How does a small protein hold a surface built largely from leucine, isoleucine and methionine? Such side chains offer no strong hydrogen bonds, so recognition depends heavily on shape. That was the problem posed by a mostly helical site on a DUF4359 domain-containing protein from Edaphocola.

Here was the target: MKKWFAFLIIFILTGLTMWLTNPGQDKHEKAVAKAITEALSEEKVRLTEAGSLPPMLKELNEDMLDMMISPLVNQSVTREDYVVYSLTRLKLGAEDHRVGIGLFGKVFIAPQLKTTIKDNIQQYLK

And here was the starting minibinder, 80 residues long: MDIIKIIIKIMKSKVFQKMFRKIMKKIKKSNSAKSFIVLQAFFTKVFEYIKEIEENGGGGKEKELEEELEKIVDILIDLL

Folding the sequences together gives this model.
Amino acid sequence: MKKWFAFLIIFILTGLTMWLTNPGQDKHEKAVAKAITEALSEEKVRLTEAGSLPPMLKELNEDMLDMMISPLVNQSVTREDYVVYSLTRLKLGAEDHRVGIGLFGKVFIAPQLKTTIKDNIQQYLK
Amino acid sequence: MDIIKIIIKIMKSKVFQKMFRKIMKKIKKSNSAKSFIVLQAFFTKVFEYIKEIEENGGGGKEKELEEELEKIVDILIDLL
């Protein structure tokens, strides 16, 4: 009897905690911006090592890349609220993709987002 | 608006590269504490410039928008 009551209390407290810590729009935006910035930075390193990067673009550090993309990201990110968790949706062109999940105060971005960004960069930079 | 398309357009823009070179040259010479704020303002204005060109379909306003951006960049450089 008391063990079942303890489990019920723990379940309710967990649910309340999830509700109170469900990441907001700002955290979703920052997580996406970080993922895109990292993808851009990684591709910049690759192009630099291959000798393919224009000299001017070598001057763009990670902070500058974040400054450049954050306004764009903030306009393209939508938080989809499910009360105790939330989904990160990112508009890439005409398509709207689920790229992450907000849970317990953190936003987790799918690794496939970086791959998609890098592939698109390579396609556009020919 | 395709975020990746815009990022690539900014990076490929000769206008962006020209203005970024001007600002970075000044930042390297002055080593100003205002460099972060100036860069933030610069990237904001470049984004607005590219967005205006994309929304207007290129029209005859590209040169006018370039000149407006250059004036803003010159003001930002004077702050450094």
């Amino acid at each position: 009897m008391k063990k079942w009551f303890a489990f019920l209390i723990i379940f309710i407290l967990t649910g309340l905690t999830m509700w109170l810590t469900n990441p907001g729009q700002d955290k979703h935006e920052k997580a996406v911006a970080k993922a895109i910035t990292e993808a851009l930075s990684e591709e910049k390193v690759r192009l630099t090592e291959a000798g393919s990067l224009p000299p001017m673009l070598k001057e763009l550090n990670e902070d500058m890349l974040d400054m450049m993309i954050s306004p764009l990201v903030n306009q393209s990110v939508t938080r989809e609220d499910y009360v105790v968790y939330s989904l990160t949706r990112l508009k890439l062109g005409a398509e709207d993709h689920r790229v992450g999940i907000g849970l317990f105060g953190k936003v987790f971005i799918a690794p496939q987002l970086k791959t998609t960004i890098k592939d698109n960069i390579q396609q556009y930079l020919k | 608006m395709d975020i990746i398309k815009i990022i690539i357009k900014i990076m490929k823009s000769k206008v962006f590269q020209k203005m970024f070179r001007k600002i970075m040259k000044k930042i390297k010479k002055s080593n100003s504490a205002k460099s972060f704020i100036v860069l933030q303002a610069f990237f904001t204005k470049v984004f607005e410039y590219i967005k205006e060109i994309e929304e207007n379909g290129g029209g005859g306003k590209e040169k006018e928008l370039e000149e407006e951006l250059e004036k803003i960049v010159d003001i930002l450089i004077d702050l450094l």

Every structure and binding effect here was computed, not measured.

The binder's first helix lay against target residues including L72, I121 and Y124. Its second covered the target from M56 to M64, and its third met M67, M68 and L72. Each variant was made from the best design so far, the incumbent, and compared with it.

## Variant 1

I10V/F16Y/K51R left the binder's predicted hold far looser than the incumbent's. Binder I10 had touched target M68, F16 had rested on target L57 and L60, and K51 had no lasting partner. No reliable bound structure emerged. A tyrosine hydroxyl among leucines may have been costly, as may the shorter valine.

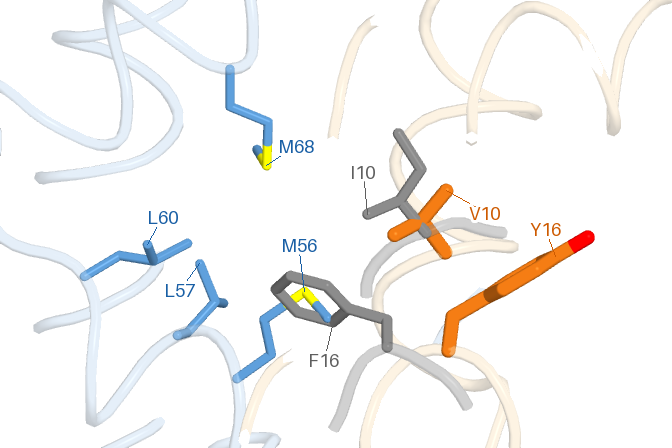
F16Y and I10V near target M56, L57, L60 and M68, with old side chains gray, new ones orange and target residues blue. Here and below, any dashes link polar atoms that lie close in one sampled model; the text goes by what most predictions agree on, which may be fewer bonds.

## Variant 2

The binder was altered by D2N/I8V/F47D, and its modelled grip loosened sharply. Binder D2 had grazed target G93 and Y124, I8 had met I121 and Y124, and F47, in helix 3, had covered L72. The complex became uncertain. Putting a carboxylate against leucine was the chemical suspect, though this variant alone could not assign blame.

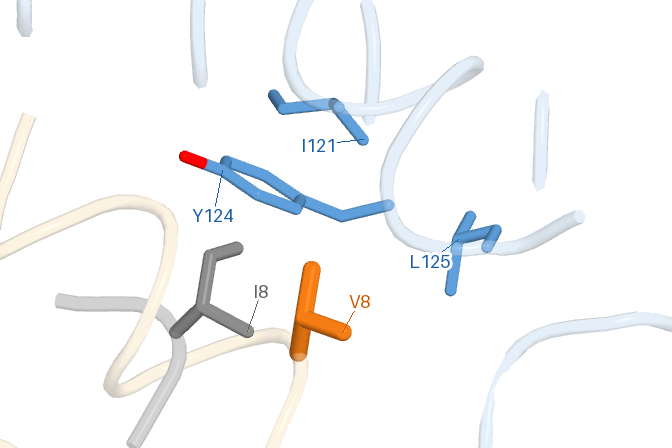
I8V beside target I121, Y124 and L125.

## Variant 3

F20M/L39K/F43I was predicted to be highly detrimental to binding. All three original side chains had converged on target M64, with both phenylalanines also reaching L60. No convincing docking remained. Removing two rings while adding a charge probably dismantled that oily cluster.

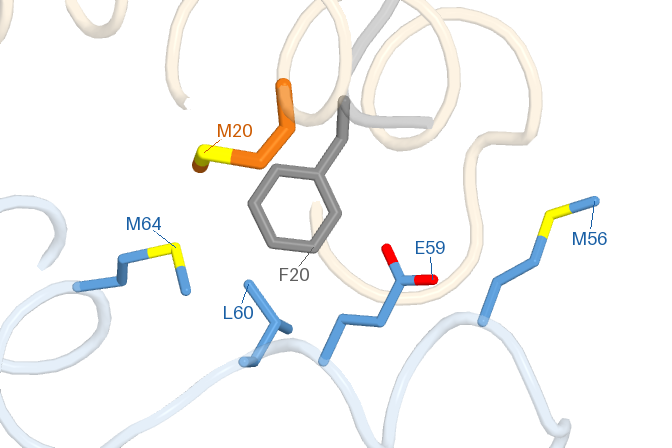
F20M among target M56, E59, L60 and M64.

## Variant 4

The takeaway for I3R/I6R: predicted binding deteriorated badly. Both isoleucines, in helix 1, had leaned on target L72. The arginines could not be placed with any certainty, presumably because a leucine offers their charges nothing in exchange for lost water.

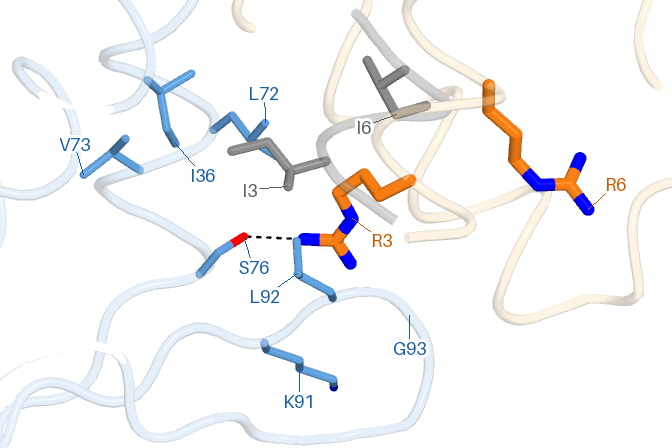
I3R and I6R near target L72, V73, S76 and L92.

## Variant 5

I3S/K12P/K28E left the computed hold much looser. Binder I3 had touched target L72, K12 had hydrogen-bonded to the backbone of Y124, and K28 had formed a salt bridge with E59. Without a dependable structure, we could only list suspects: serine offered less nonpolar surface, proline could distort helix 1, and glutamate could repel E59.

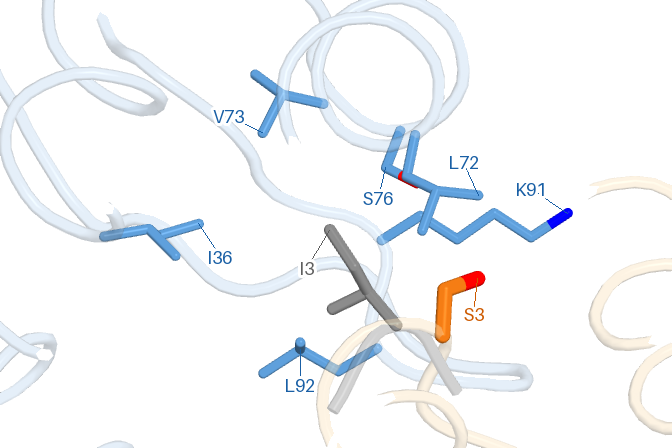
I3S near target I36, L72, V73 and S76.

## Variant 6

We next saw R21I/K28Y/F43W, and the predicted grip slackened greatly. Binder R21 had lain on target M56, K28 had paired with E59, and F43 had nestled among L60, M64, M67 and M68. The new arrangement was unresolved. Tyrosine could not keep the salt bridge, and tryptophan may have been too bulky.

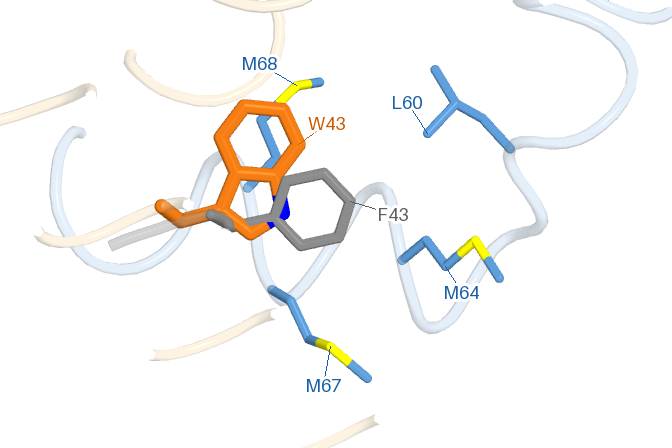
F43W, overlaid on the incumbent's pose, among target L60, M64, M67 and M68.

## Variant 7

Applied to the incumbent, F16I/F43D was expected to harm binding severely. The two binder rings had shared target L60, from helices 2 and 3. No trustworthy complex resulted. Burying aspartate among leucine and methionines seemed especially unfavorable, although isoleucine's shorter reach could also have mattered.

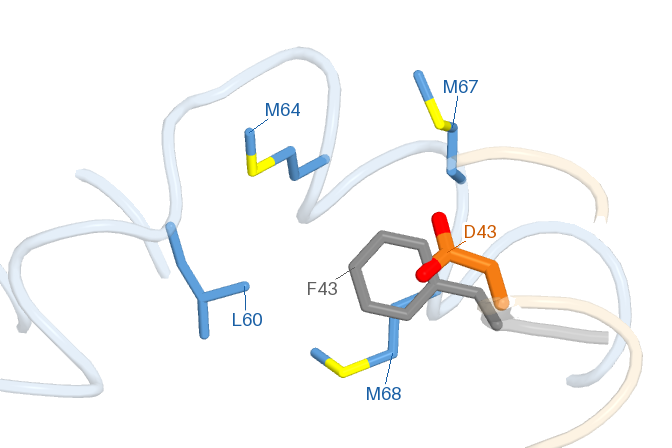
F43D, overlaid on the incumbent's pose, among target L60, M64, M67 and M68.

## Variant 8

For I3Q/K5A/R21K, the message was that computed binding deteriorated. Binder Q3 kept target L72 and added a hydrogen bond to S76, A5 settled against Y124, and K21 still met M56. Elsewhere, binder I7 lost target L40. Apparently a new hydrogen bond did not repay what these swaps cost.

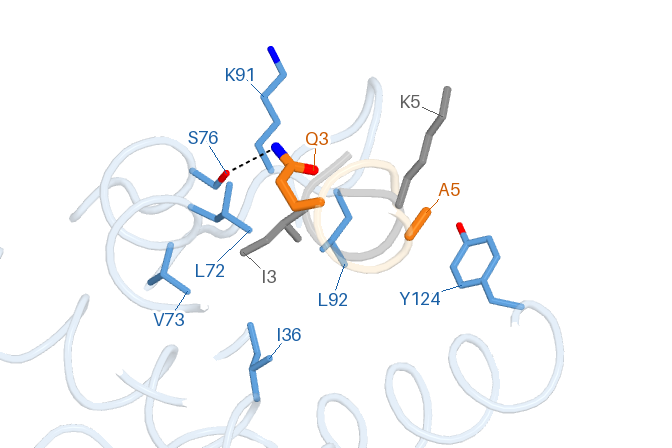
I3Q and K5A with target L72, S76 and Y124.

## Variant 9

D2M/F16Y left the modelled hold far weaker. Binder D2 had only brushed the target, whereas F16 had sat on its L57 and L60. No credible binding mode survived. This second setback involving F16Y suggested that those leucines disfavored a hydroxyl, though that swap was never tested alone.

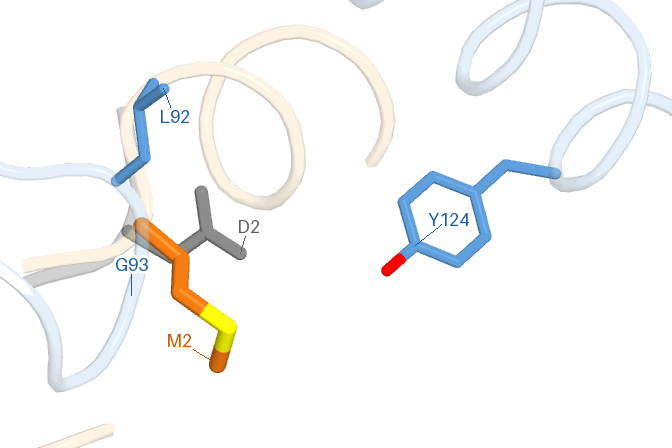
D2M beside target L92, G93 and Y124.

## Variant 10

The binder was altered by D2N/I8V, and its predicted grip tightened. N2, in the binder's opening loop, now lay against target Y124 and hydrogen-bonded to it, where aspartate had hardly reached. Binder V8 kept target I121 and Y124 and added L125. The neutral amide, the smaller side chain, or both may have let helix 1 seat better.

This became the incumbent. It differed from variant 2 only by retaining F47, which pinned that earlier loss on F47D.

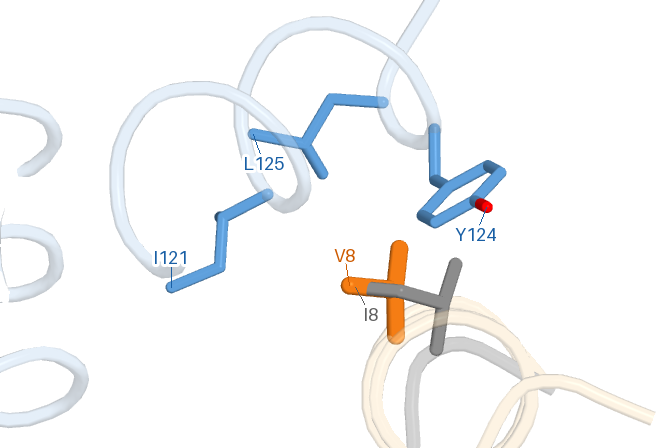
I8V against target I121, Y124 and L125.

## Variant 11

K14P/Q17F was predicted to be detrimental to binding. In helix 2, binder position 14 had no persistent contact before or after. Q17 had touched target P54, while F17 reached P55, M56 and E59. Binder I6 and I10 gained contacts, but I7 lost target I69, and F16 lost L57 and L60. The new ring may have gained its place at its neighbor's expense.

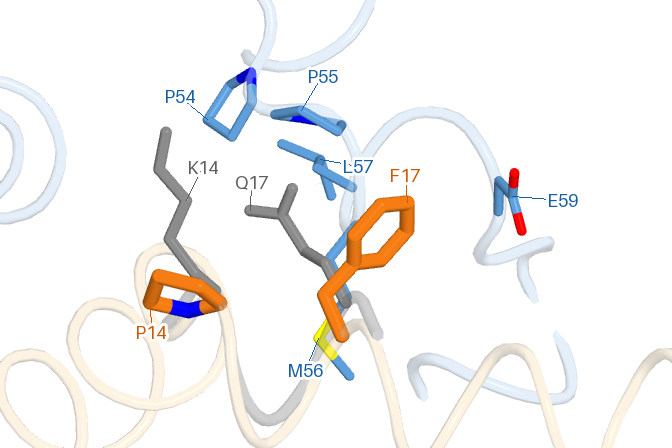
Q17F and K14P near target P54, P55, M56 and E59.

## Variant 12

The takeaway for I3P/K14P: modelled binding declined. Binder P3 kept target L72 but traded V73 for L92. Despite gains elsewhere, including a hydrogen bond from binder N2 to target N120, I4 lost target Y124, I7 lost L40, and F16 lost L57. Prolines constrain the backbone and may have shifted both helices.

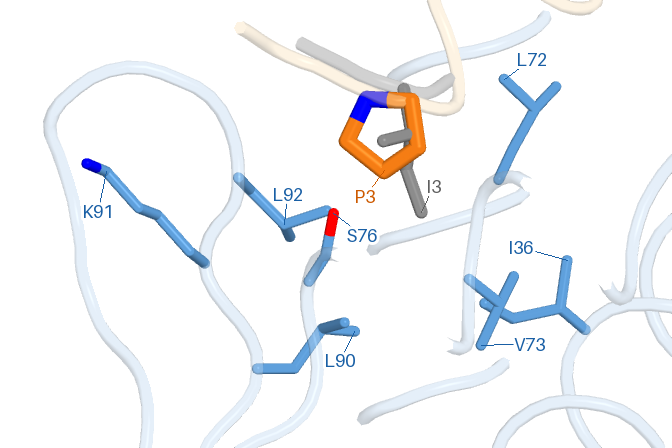
I3P near target L72, V73 and L92.

## Variant 13

Q17F/F20W left the expected hold far looser than the incumbent's. Binder F17 again met target P55, M56 and E59. W20 kept most of phenylalanine's partners but missed target M64. Meanwhile, binder F16 lost both target leucines and R21 lost M56. Two enlarged side chains plausibly crowded helix 2 out of position.

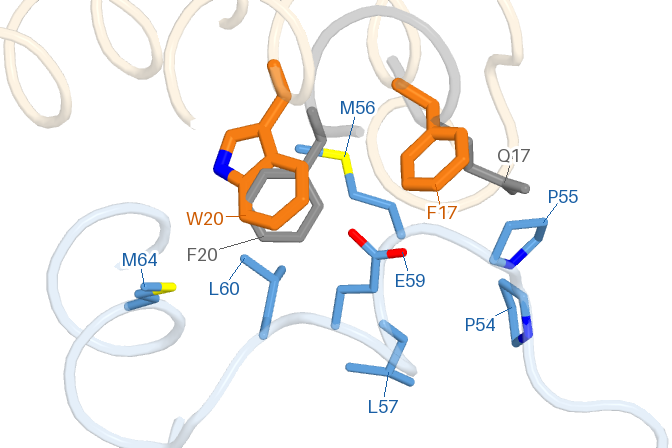
F20W and Q17F with target P55, M56, E59, L60 and M64.

## Variant 14

The binder received K5R/I10K/F36H, and its computed grip loosened markedly. Binder R5 still met target Y124 and H36 still met M67, while K10 gave up isoleucine's faint touch on M68. Binder M1 and Q17 gained contacts, but N2 lost its hydrogen bond and packing with target Y124, and I3 lost V73. That rearrangement may have contributed, but no single swap could be blamed.

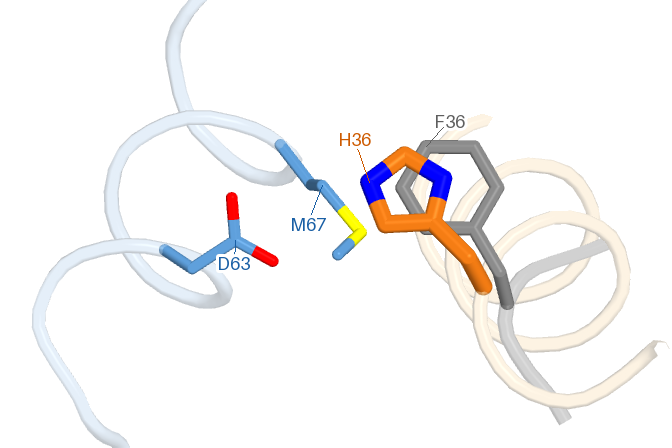
F36H beside target D63 and M67.

## Variant 15

Applied to the incumbent, R21Y/F36Y/F47M was predicted to benefit binding. Each position kept its target partner: Y21 had M56, Y36 had M67, and M47 had L72. Along helix 1, binder I3 gained target L92, I6 gained L72, and M11 gained L57.

Aromatic rings often pair well with methionine, and flexible M47, unlike aspartate, preserved a greasy surface against leucine. Either effect might have improved the fit. All three swaps were carried forward into the new incumbent.

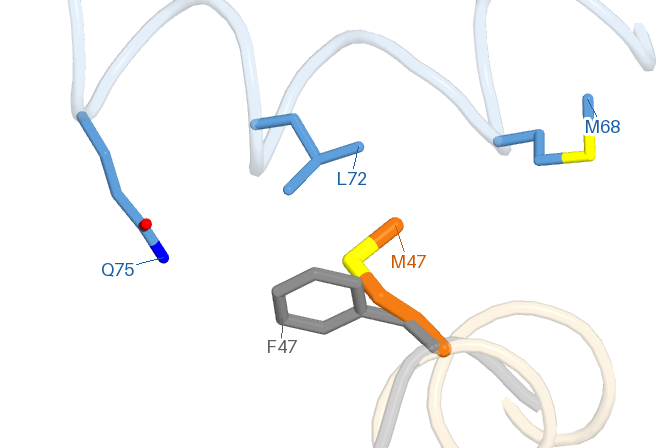
F47M near target M68, L72 and Q75.

## Variant 16

For Q17F/Y36F, the upshot was that predicted binding deteriorated steeply. Binder F36 retained target M67, while F17 exchanged P54 for P55 and M56. Farther away, binder N2 lost its packing with target Y124, I3 lost V73, and I4 lost I36. Q17F had now accompanied three losses, making it the likelier culprit, although removing the Y36 hydroxyl could have contributed.

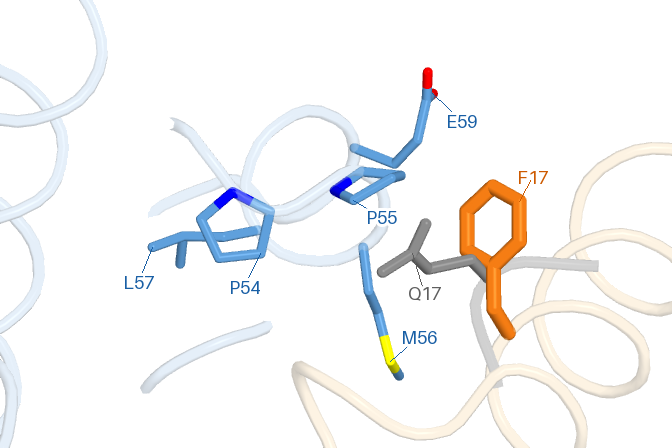
Q17F beside target P54, P55 and M56.

## What this target wanted

The best design was variant 15, carrying D2N/I8V/R21Y/F36Y/F47M, and it was predicted to bind far better than the start.

Its sequence was: MNIIKIIVKIMKSKVFQKMFYKIMKKIKKSNSAKSYIVLQAFFTKVMEYIKEIEENGGGGKEKELEEELEKIVDILIDLL

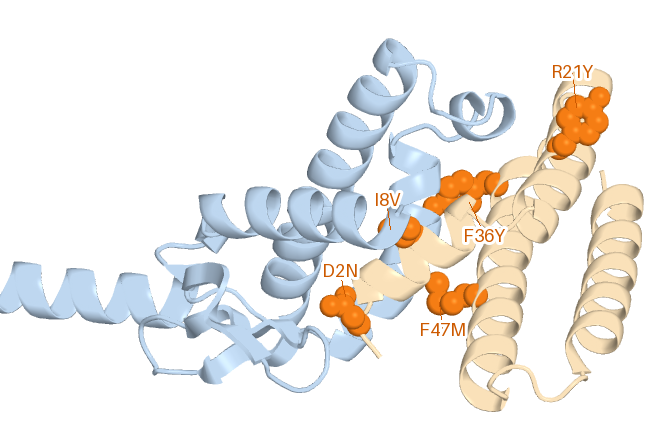
The final complex, with the target pale blue, the binder pale orange and side chains differing from the start as orange spheres.

The predictions favored a nonpolar face spanning three helices. On helix 1, binder I3, I6 and I7 gathered around target L72, while I4 and V8 met I121 and Y124. Phenylalanines at binder positions 16, 20 and 43 covered the target's leucines and methionines from L57 to M68. Tyrosines at 21 and 36 and methionine at 47 were favored as a set. Polar links completed the interface: binder N2 to target Y124, K12 to the nearby backbone, and K28 to E59.

The predictions disfavored charge on that nonpolar face, most clearly aspartate at binder position 47. They also went against variants with helix prolines, phenylalanine at 17, or replacements for I3 or the three central phenylalanines, though these were always tested alongside other swaps. What they rewarded were swaps that kept the existing packing and added to it.